Interviewer: What chemical problem does this site on acetyl-CoA carboxylase pose?

Designer: Its strands and loops mix greasy side chains with polar and charged ones. A binder has to cover the greasy patches while compensating any polar groups it takes out of water. All the structures and binding effects here are estimates from computation, and only experiments could confirm them.

Interviewer: The target sequence is: MNSDKEAALINERIDASFKRLPNTRYQINVVFNHYSKDFNFLMYVAHPKKRSRSIPLHTVETDDLVYLESLIKRIKAHTQLTITYTGFVGEKWPSDLQPIQKTSAVGDDTQYLKEKKRGN

The starting design, a helical minibinder of 72 residues, is: SEKELRRAISELKQKLKEAELEGIGSIKEYKKRAQKILLDFIYNNYLDMEIVKLLFTVVGKLIDAHKKKLEQ

The two are predicted to dock like this:
């Protein structure tokens, strides 16, 4: 699947998942899974009085950041929803070498939290 | 909540153990099965985003541990 078709698929699924319910926050989370070498797009849906959930939208089967950057550009042209990144600590956008993920965000370094909270 | 995280981890570990016992010898095919198990679990459960982030890491480490067993 090329980047145009893959972006169109993701945008279609964003629209299908964005129900615009009252008092409900929607944001897109992109998770880089280093073990399966893919980018996982999820819609995070949160309401202050209901359980939050994540809806898988699409899995992009590559670890190519140039390809990801091209997808993200098209997705940002389509939606105003916030996009967050998980699993990108130390990764940089190829175009400007800026960090993809800021280290100050709570919960972004799950390995540190896992080592601290889980005994093995 | 930490109880919710521990419950999710325990359930995922059981599902991944069942997949290991099916005798999938290819790490590539095992990774695909584990990914599907994780995404189905996320879809079918009401999980806070922080928990979802942690689950990707946990499943990733379990995949890596299984890969090392297959290489021995």
């Amino acid at each position: 699947m090329n980047s145009d078709k893959e972006a169109a698929l993701i945008n279609e699924r964003i629209d299908a998942s964005f129900k615009r319910l009252p008092n409900t926050r929607y944001q897109i989370n992109v998770v880089f899974n280093h073990y399966s070498k893919d980018f996982n797009f999820l819609m995070y849906v949160a309401h202050p009085k209901k359980r939050s959930r994540s809806i898988p939208l699409h899995t992009v089967e590559t670890d190519d950041l140039v390809y990801l950057e091209s997808l993200i550009k098209r997705i940002k042209a389509h939606t105003q929803l916030t996009i967050t990144y998980t699993g990108f600590v130390g990764e940089k956008w190829p175009s400007d070498l800026q960090p993809i993920q800021k280290t100050s965000a709570v919960g972004d370094d799950t390995q540190y939290l896992k080592e601290k909270k889980r005994g093995n | 909540s930490e109880k919710e995280l521990r419950r999710a981890i325990s359930e995922l570990k059981q599902k991944l153990k069942e997949a290991e016992l099916e005798g999938i010898g290819s790490i590539k095919e095992y990774k695909k099965r584990a990914q599907k198990i994780l995404l189905d679990f996320i879809y079918n459960n009401y999980l806070d985003m922080e928990i979802v982030k942690l689950l990707f890491t946990v499943v990733g480490k379990l995949i890596d541990a299984h890969k090392k067993k297959l290489e021995q």

Each variant is compared with the baseline, the best design so far. What happens with methionine in place of the binder's Gly60?

Designer: Predicted affinity decreases. Gly60, in helix 3, only grazes target Tyr35. Methionine rests against target Asn33 and Tyr35, and binder Lys61 gains contact with target Leu113. These added contacts don't explain the decrease, though a long side chain may be awkward to fit here.

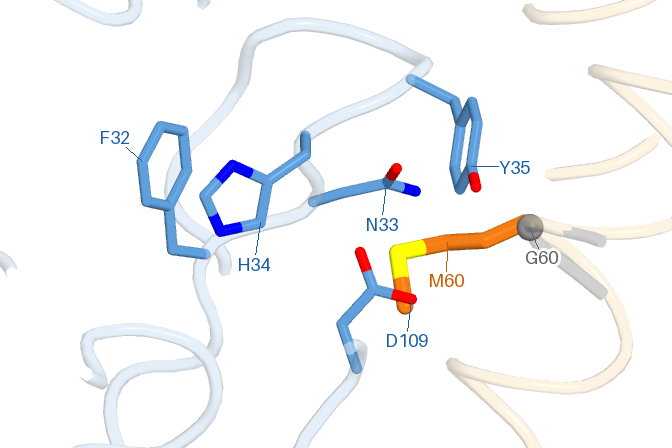
Methionine in place of Gly60, near target Asn33 and Tyr35, with the old residue gray, the new one orange and target residues blue. The close-ups each come from a single predicted structure, whose polar contacts are dashed; the text follows the consensus of the predictions, so the two can differ.

Interviewer: And asparagine in place of Phe56, on the same helix?

Designer: The modelled interaction gets weaker. Phenylalanine lies against target Val31, Asn40 and Leu42. Asparagine keeps the Val31 contact and makes a hydrogen bond to Asn40 and a backbone hydrogen bond with target Asn33, but it loses Leu42. The new bonds apparently cannot replace the ring's packing.

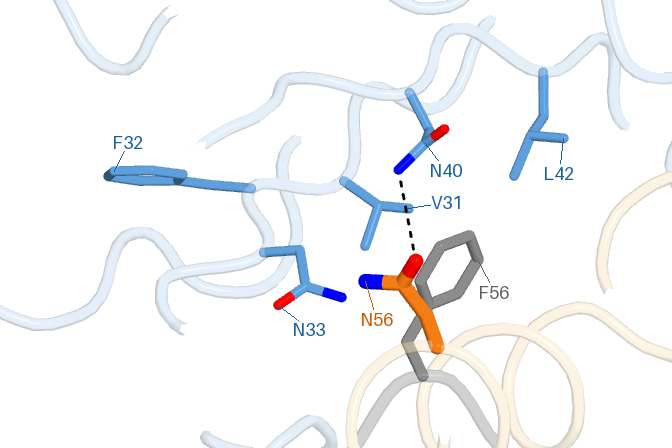
Asparagine in place of Phe56, with target Val31, Asn33, Asn40 and Leu42.

Interviewer: What about aspartate in place of Phe56?

Designer: That is predicted to be harmful. Aspartate touches target Val31 and Asn33 and hydrogen bonds to Asn33 and Asn40, but its negative charge sits near target Asp38, which probably repels it. Elsewhere, binder Val52 gains contact with target Leu42, while binder Tyr43 loses its backbone hydrogen bond with target Arg53.

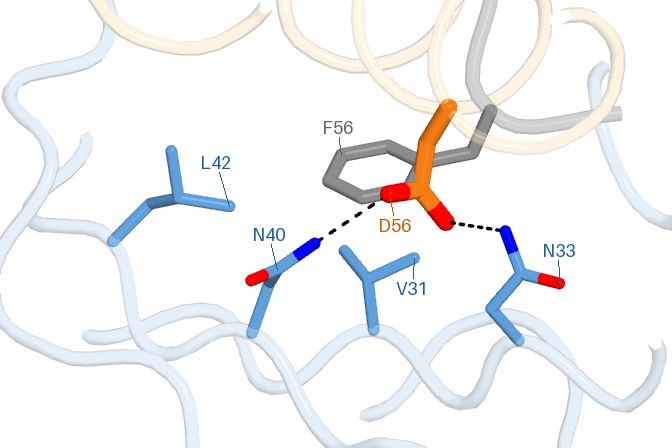
Aspartate in place of Phe56, with target Val31, Asn33, Asn40 and Leu42.

Interviewer: And alanine in place of Phe56?

Designer: The calculation strongly disfavors it. No reliable bound arrangement emerges, so there are no new contacts to describe. A methyl group presumably covers too little of target Val31, Asn40 and Leu42. The starting design remains the baseline.

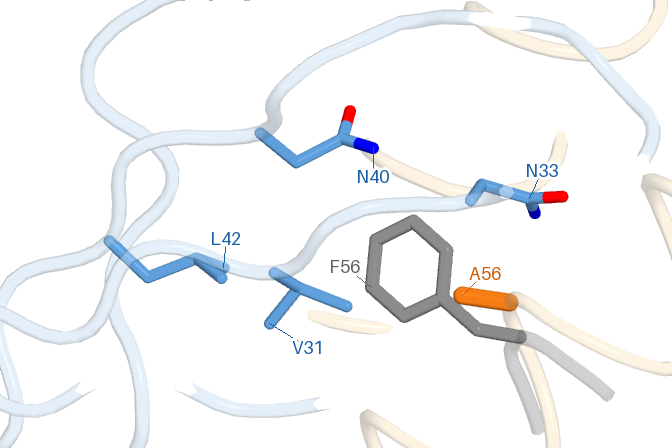
Alanine in place of Phe56, with target Val31, Asn33, Asn40 and Leu42.

Interviewer: In helix 2, how does aspartate in place of Leu39 fare?

Designer: Predicted affinity increases, and this variant becomes the baseline. Both side chains sit against target Pro56, so the visible gains lie elsewhere. Binder Gln35 now touches and hydrogen bonds to target Thr59, and binder Lys53 hydrogen bonds to target Thr86. The swap may let the binder settle into a position that suits these polar pairs.

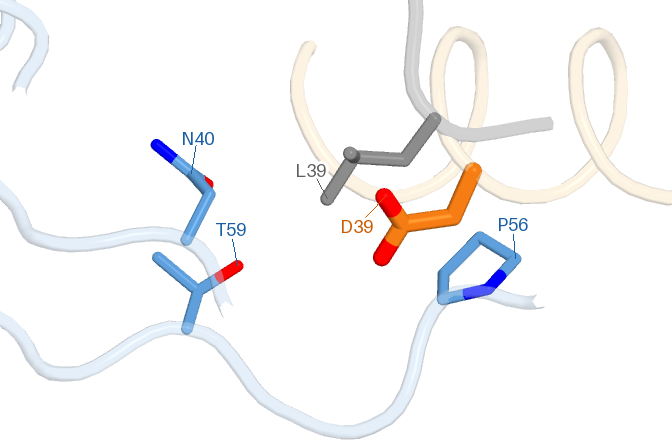
Aspartate in place of Leu39, near target Asn40, Pro56 and Thr59.

Interviewer: What does glutamine in place of Lys61, in helix 3, do?

Designer: It is expected to hurt. Lysine lies against target Tyr35, and glutamine keeps that contact and adds a hydrogen bond to it, so the contacts don't account for the result. Losing a positive charge near target Asp109 is one possible cost.

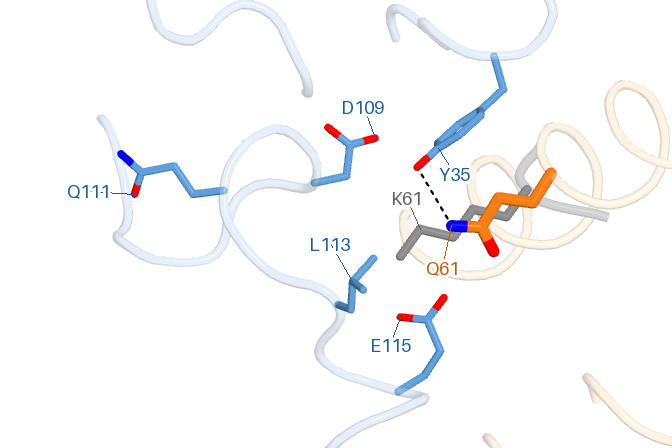
Glutamine in place of Lys61, near target Tyr35, Asp109 and Gln111.

Interviewer: And lysine in place of Ile42, in helix 2?

Designer: Predicted affinity decreases sharply. Isoleucine nestles against target Ser54 and Pro56, whereas the lysine variant cannot be placed on the target with confidence. A likely reason is that this spot suits a compact greasy group, and burying a charge there is costly.

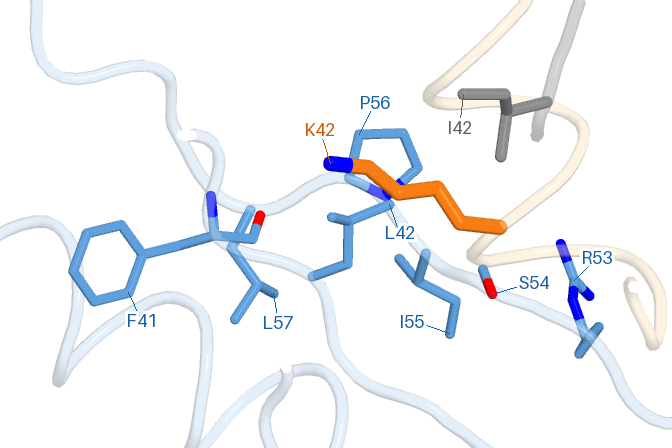
Lysine in place of Ile42, overlaid on the baseline's pose, near target Leu42, Ser54 and Pro56.

Interviewer: What about threonine in place of Glu50, in helix 3?

Designer: This swap is favored by the calculation and joins Asp39 in the baseline. Glutamate only brushes target Val106, and threonine has no consistent target contact in this variant. Elsewhere, binder Lys31 gains a salt bridge with target Glu61, while binder Gln35 loses its packing against target Thr59. The benefit may be indirect, since the local contacts don't explain it.

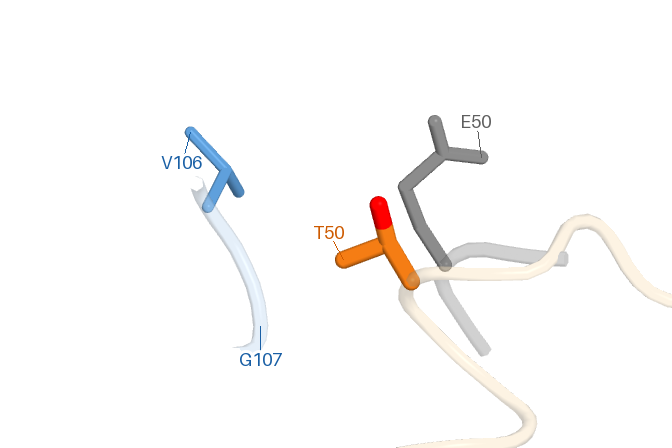
Threonine in place of Glu50, near target Val106 and Gly107.

Interviewer: How about serine in place of Leu47, in the loop between those helices?

Designer: The modelled interaction gets much weaker. Leucine makes only glancing contact with target Ser52 and Arg53, while serine makes a backbone hydrogen bond with target Ser54. Binder Gln35 regains its packing against target Thr59, and binder Lys53 meets target Asp108 and Asp109, but the salt bridge from binder Lys31 to target Glu61 disappears. Leucine may help shape the loop and so position the helices.

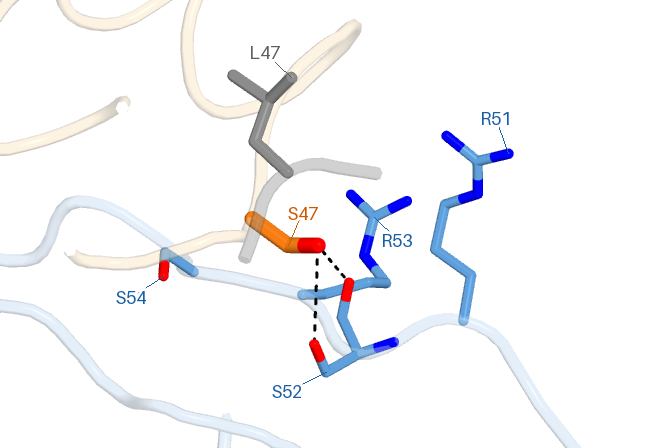
Serine in place of Leu47, near target Ser52, Arg53 and Ser54.

Interviewer: And leucine in place of Lys31, in helix 2?

Designer: That is predicted to be very harmful. In the baseline, lysine hydrogen bonds to the backbone of target Ser36 and forms salt bridges with target Asp38 and Glu61. Leucine's side chain can do neither, which probably explains why the variant has no dependable bound model.

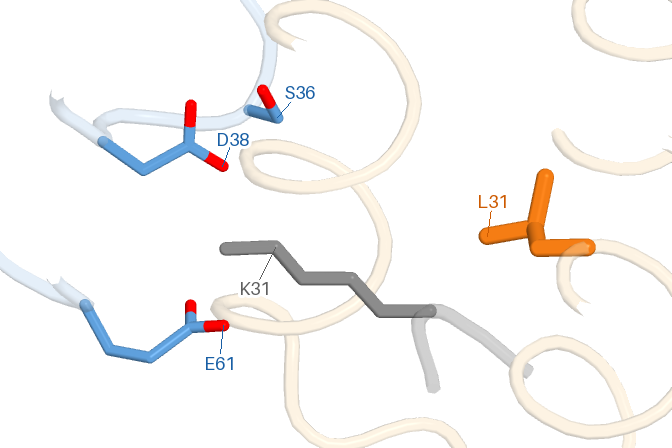
Leucine in place of Lys31, overlaid on the baseline's pose, near target Ser36, Asp38 and Glu61.

Interviewer: Back in the loop, what happens with aspartate in place of Tyr46?

Designer: Predicted affinity decreases greatly. Tyrosine leans on target Arg51 and Arg53. Aspartate keeps only Arg51, and binder Tyr43 loses its backbone hydrogen bond with Arg53. An acid might seem a natural partner for arginines, but no salt bridge appears. These two seem better served by a broad aromatic surface.

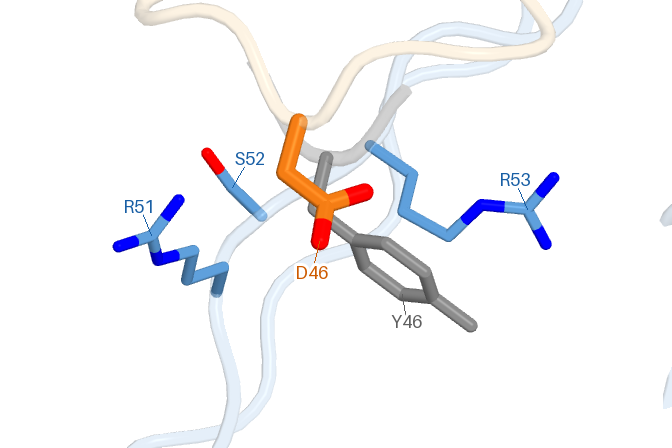
Aspartate in place of Tyr46, near target Arg51, Ser52 and Arg53.

Interviewer: What about serine in place of Gly60?

Designer: It is expected to hurt badly. In this baseline, glycine skims target Asn33, Tyr35 and Ser36. Serine touches Asn33 and hydrogen bonds to both the backbone and side chain of Ser36. However, binder Phe56 loses a backbone hydrogen bond with Asn33, and binder Thr57 loses contact with Tyr35. Together with the methionine variant, this suggests that a side chain here, even a small one, disturbs how the helix sits.

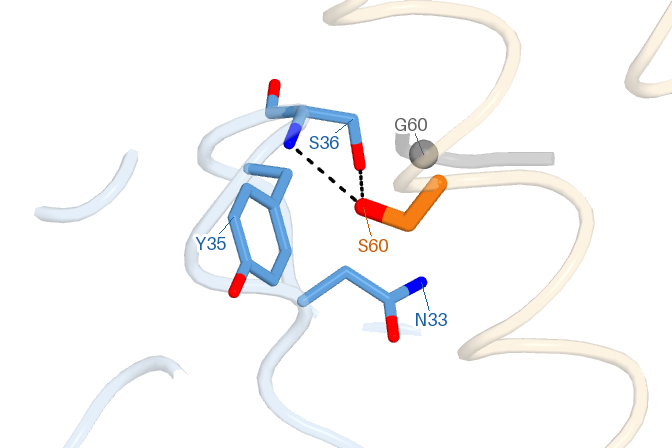
Serine in place of Gly60, near target Asn33, Tyr35 and Ser36.

Interviewer: And alanine in place of Asp64, a turn further along helix 3?

Designer: That is predicted to be harmless, with no clear gain, so the baseline keeps aspartate. Either residue only just reaches target Tyr35, which suggests that the acid contributes little.

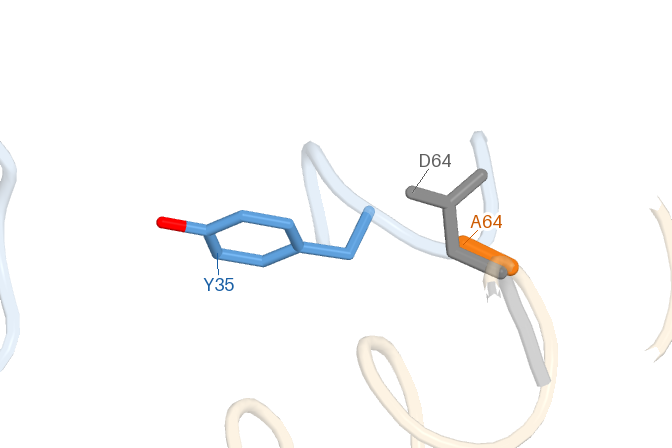
Alanine in place of Asp64, near target Tyr35.

Interviewer: How does serine in place of Tyr43, in helix 2, fare?

Designer: Predicted affinity is about the same, and tyrosine stays. Serine gives up the ring's contacts with target Ile55 and Pro56 but retains the backbone hydrogen bond with target Arg53. That bond may matter more than the ring does.

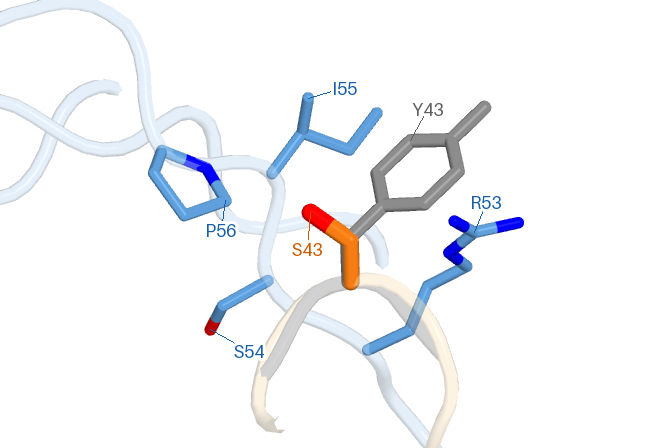
Serine in place of Tyr43, near target Arg53, Ile55 and Pro56.

Interviewer: What about histidine in place of Phe56?

Designer: The modelled interaction gets stronger, and histidine enters the baseline. Like phenylalanine, it lies against target Val31, Asn40 and Leu42 and has the backbone hydrogen bond with target Asn33. Contacts also form between binder Gln35 and target Thr59, binder Ile42 and target Leu42, and binder Ile63 and target Ser36. A smaller, more polar ring may allow a closer fit while preserving the flat surface that asparagine, aspartate and alanine lack.

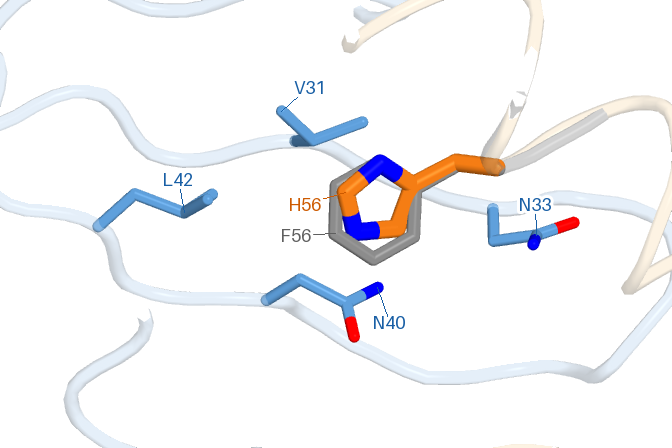
Histidine in place of Phe56, with target Val31, Asn33, Asn40 and Leu42.

Interviewer: And valine in place of Tyr43?

Designer: The calculation finds little difference, so the baseline stands. Valine keeps the backbone hydrogen bond with target Arg53 and the contacts with target Ile55 and Pro56. Binder Lys31 gains packing against target Glu61, and binder Leu54 against target Asp108. Binder Thr57 trades contact with target Asp109 for a hydrogen bond to Asp108. These shifts bring no clear predicted benefit.

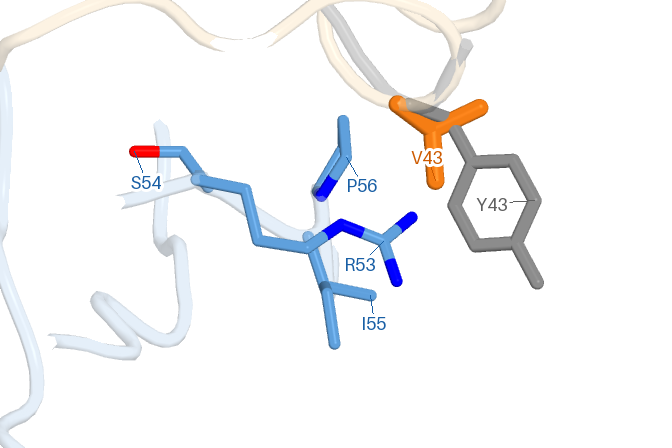
Valine in place of Tyr43, near target Arg53, Ile55 and Pro56.

Interviewer: Which design comes out best overall?

Designer: The one carrying aspartate in place of Leu39, threonine in place of Glu50 and histidine in place of Phe56. The calculation favors it over the start by a wide margin, and its interface is modelled with confidence.

Its sequence is: SEKELRRAISELKQKLKEAELEGIGSIKEYKKRAQKILDDFIYNNYLDMTIVKLLHTVVGKLIDAHKKKLEQ

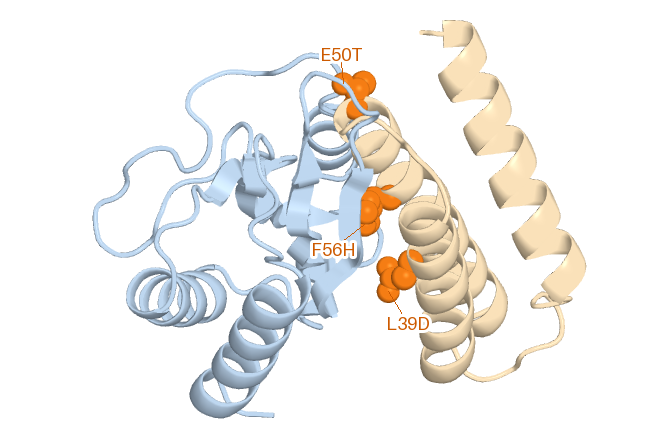
The whole final complex, with the target pale blue, the binder pale orange and the side chains that differ from the start as orange spheres.

Interviewer: So what does this target want from a binder?

Designer: The predictions favor a positive side chain at binder position 31, facing target Asp38 and Glu61, and a greasy one at 42, against target Leu42, Ser54 and Pro56. They favor rings at two positions: tyrosine at 46, against target Arg51 and Arg53, and histidine ahead of phenylalanine at 56, over target Val31, Asn40 and Leu42.

Around these, they prefer the binder's Asp39, Leu47, Thr50, Gly60 and Lys61, though several of those effects seem indirect. Binder position 64 tolerates alanine, and 43 tolerates serine or valine, both of which keep the backbone hydrogen bond with target Arg53.

The predictions argue against a greasy replacement for Lys31, a charge at 42, losing the ring at 46 or 56, shrinking Leu47 to serine, or adding a side chain at 60. They also give little reason to chase hydrogen bonds alone, since several swaps gain one while predicted affinity decreases.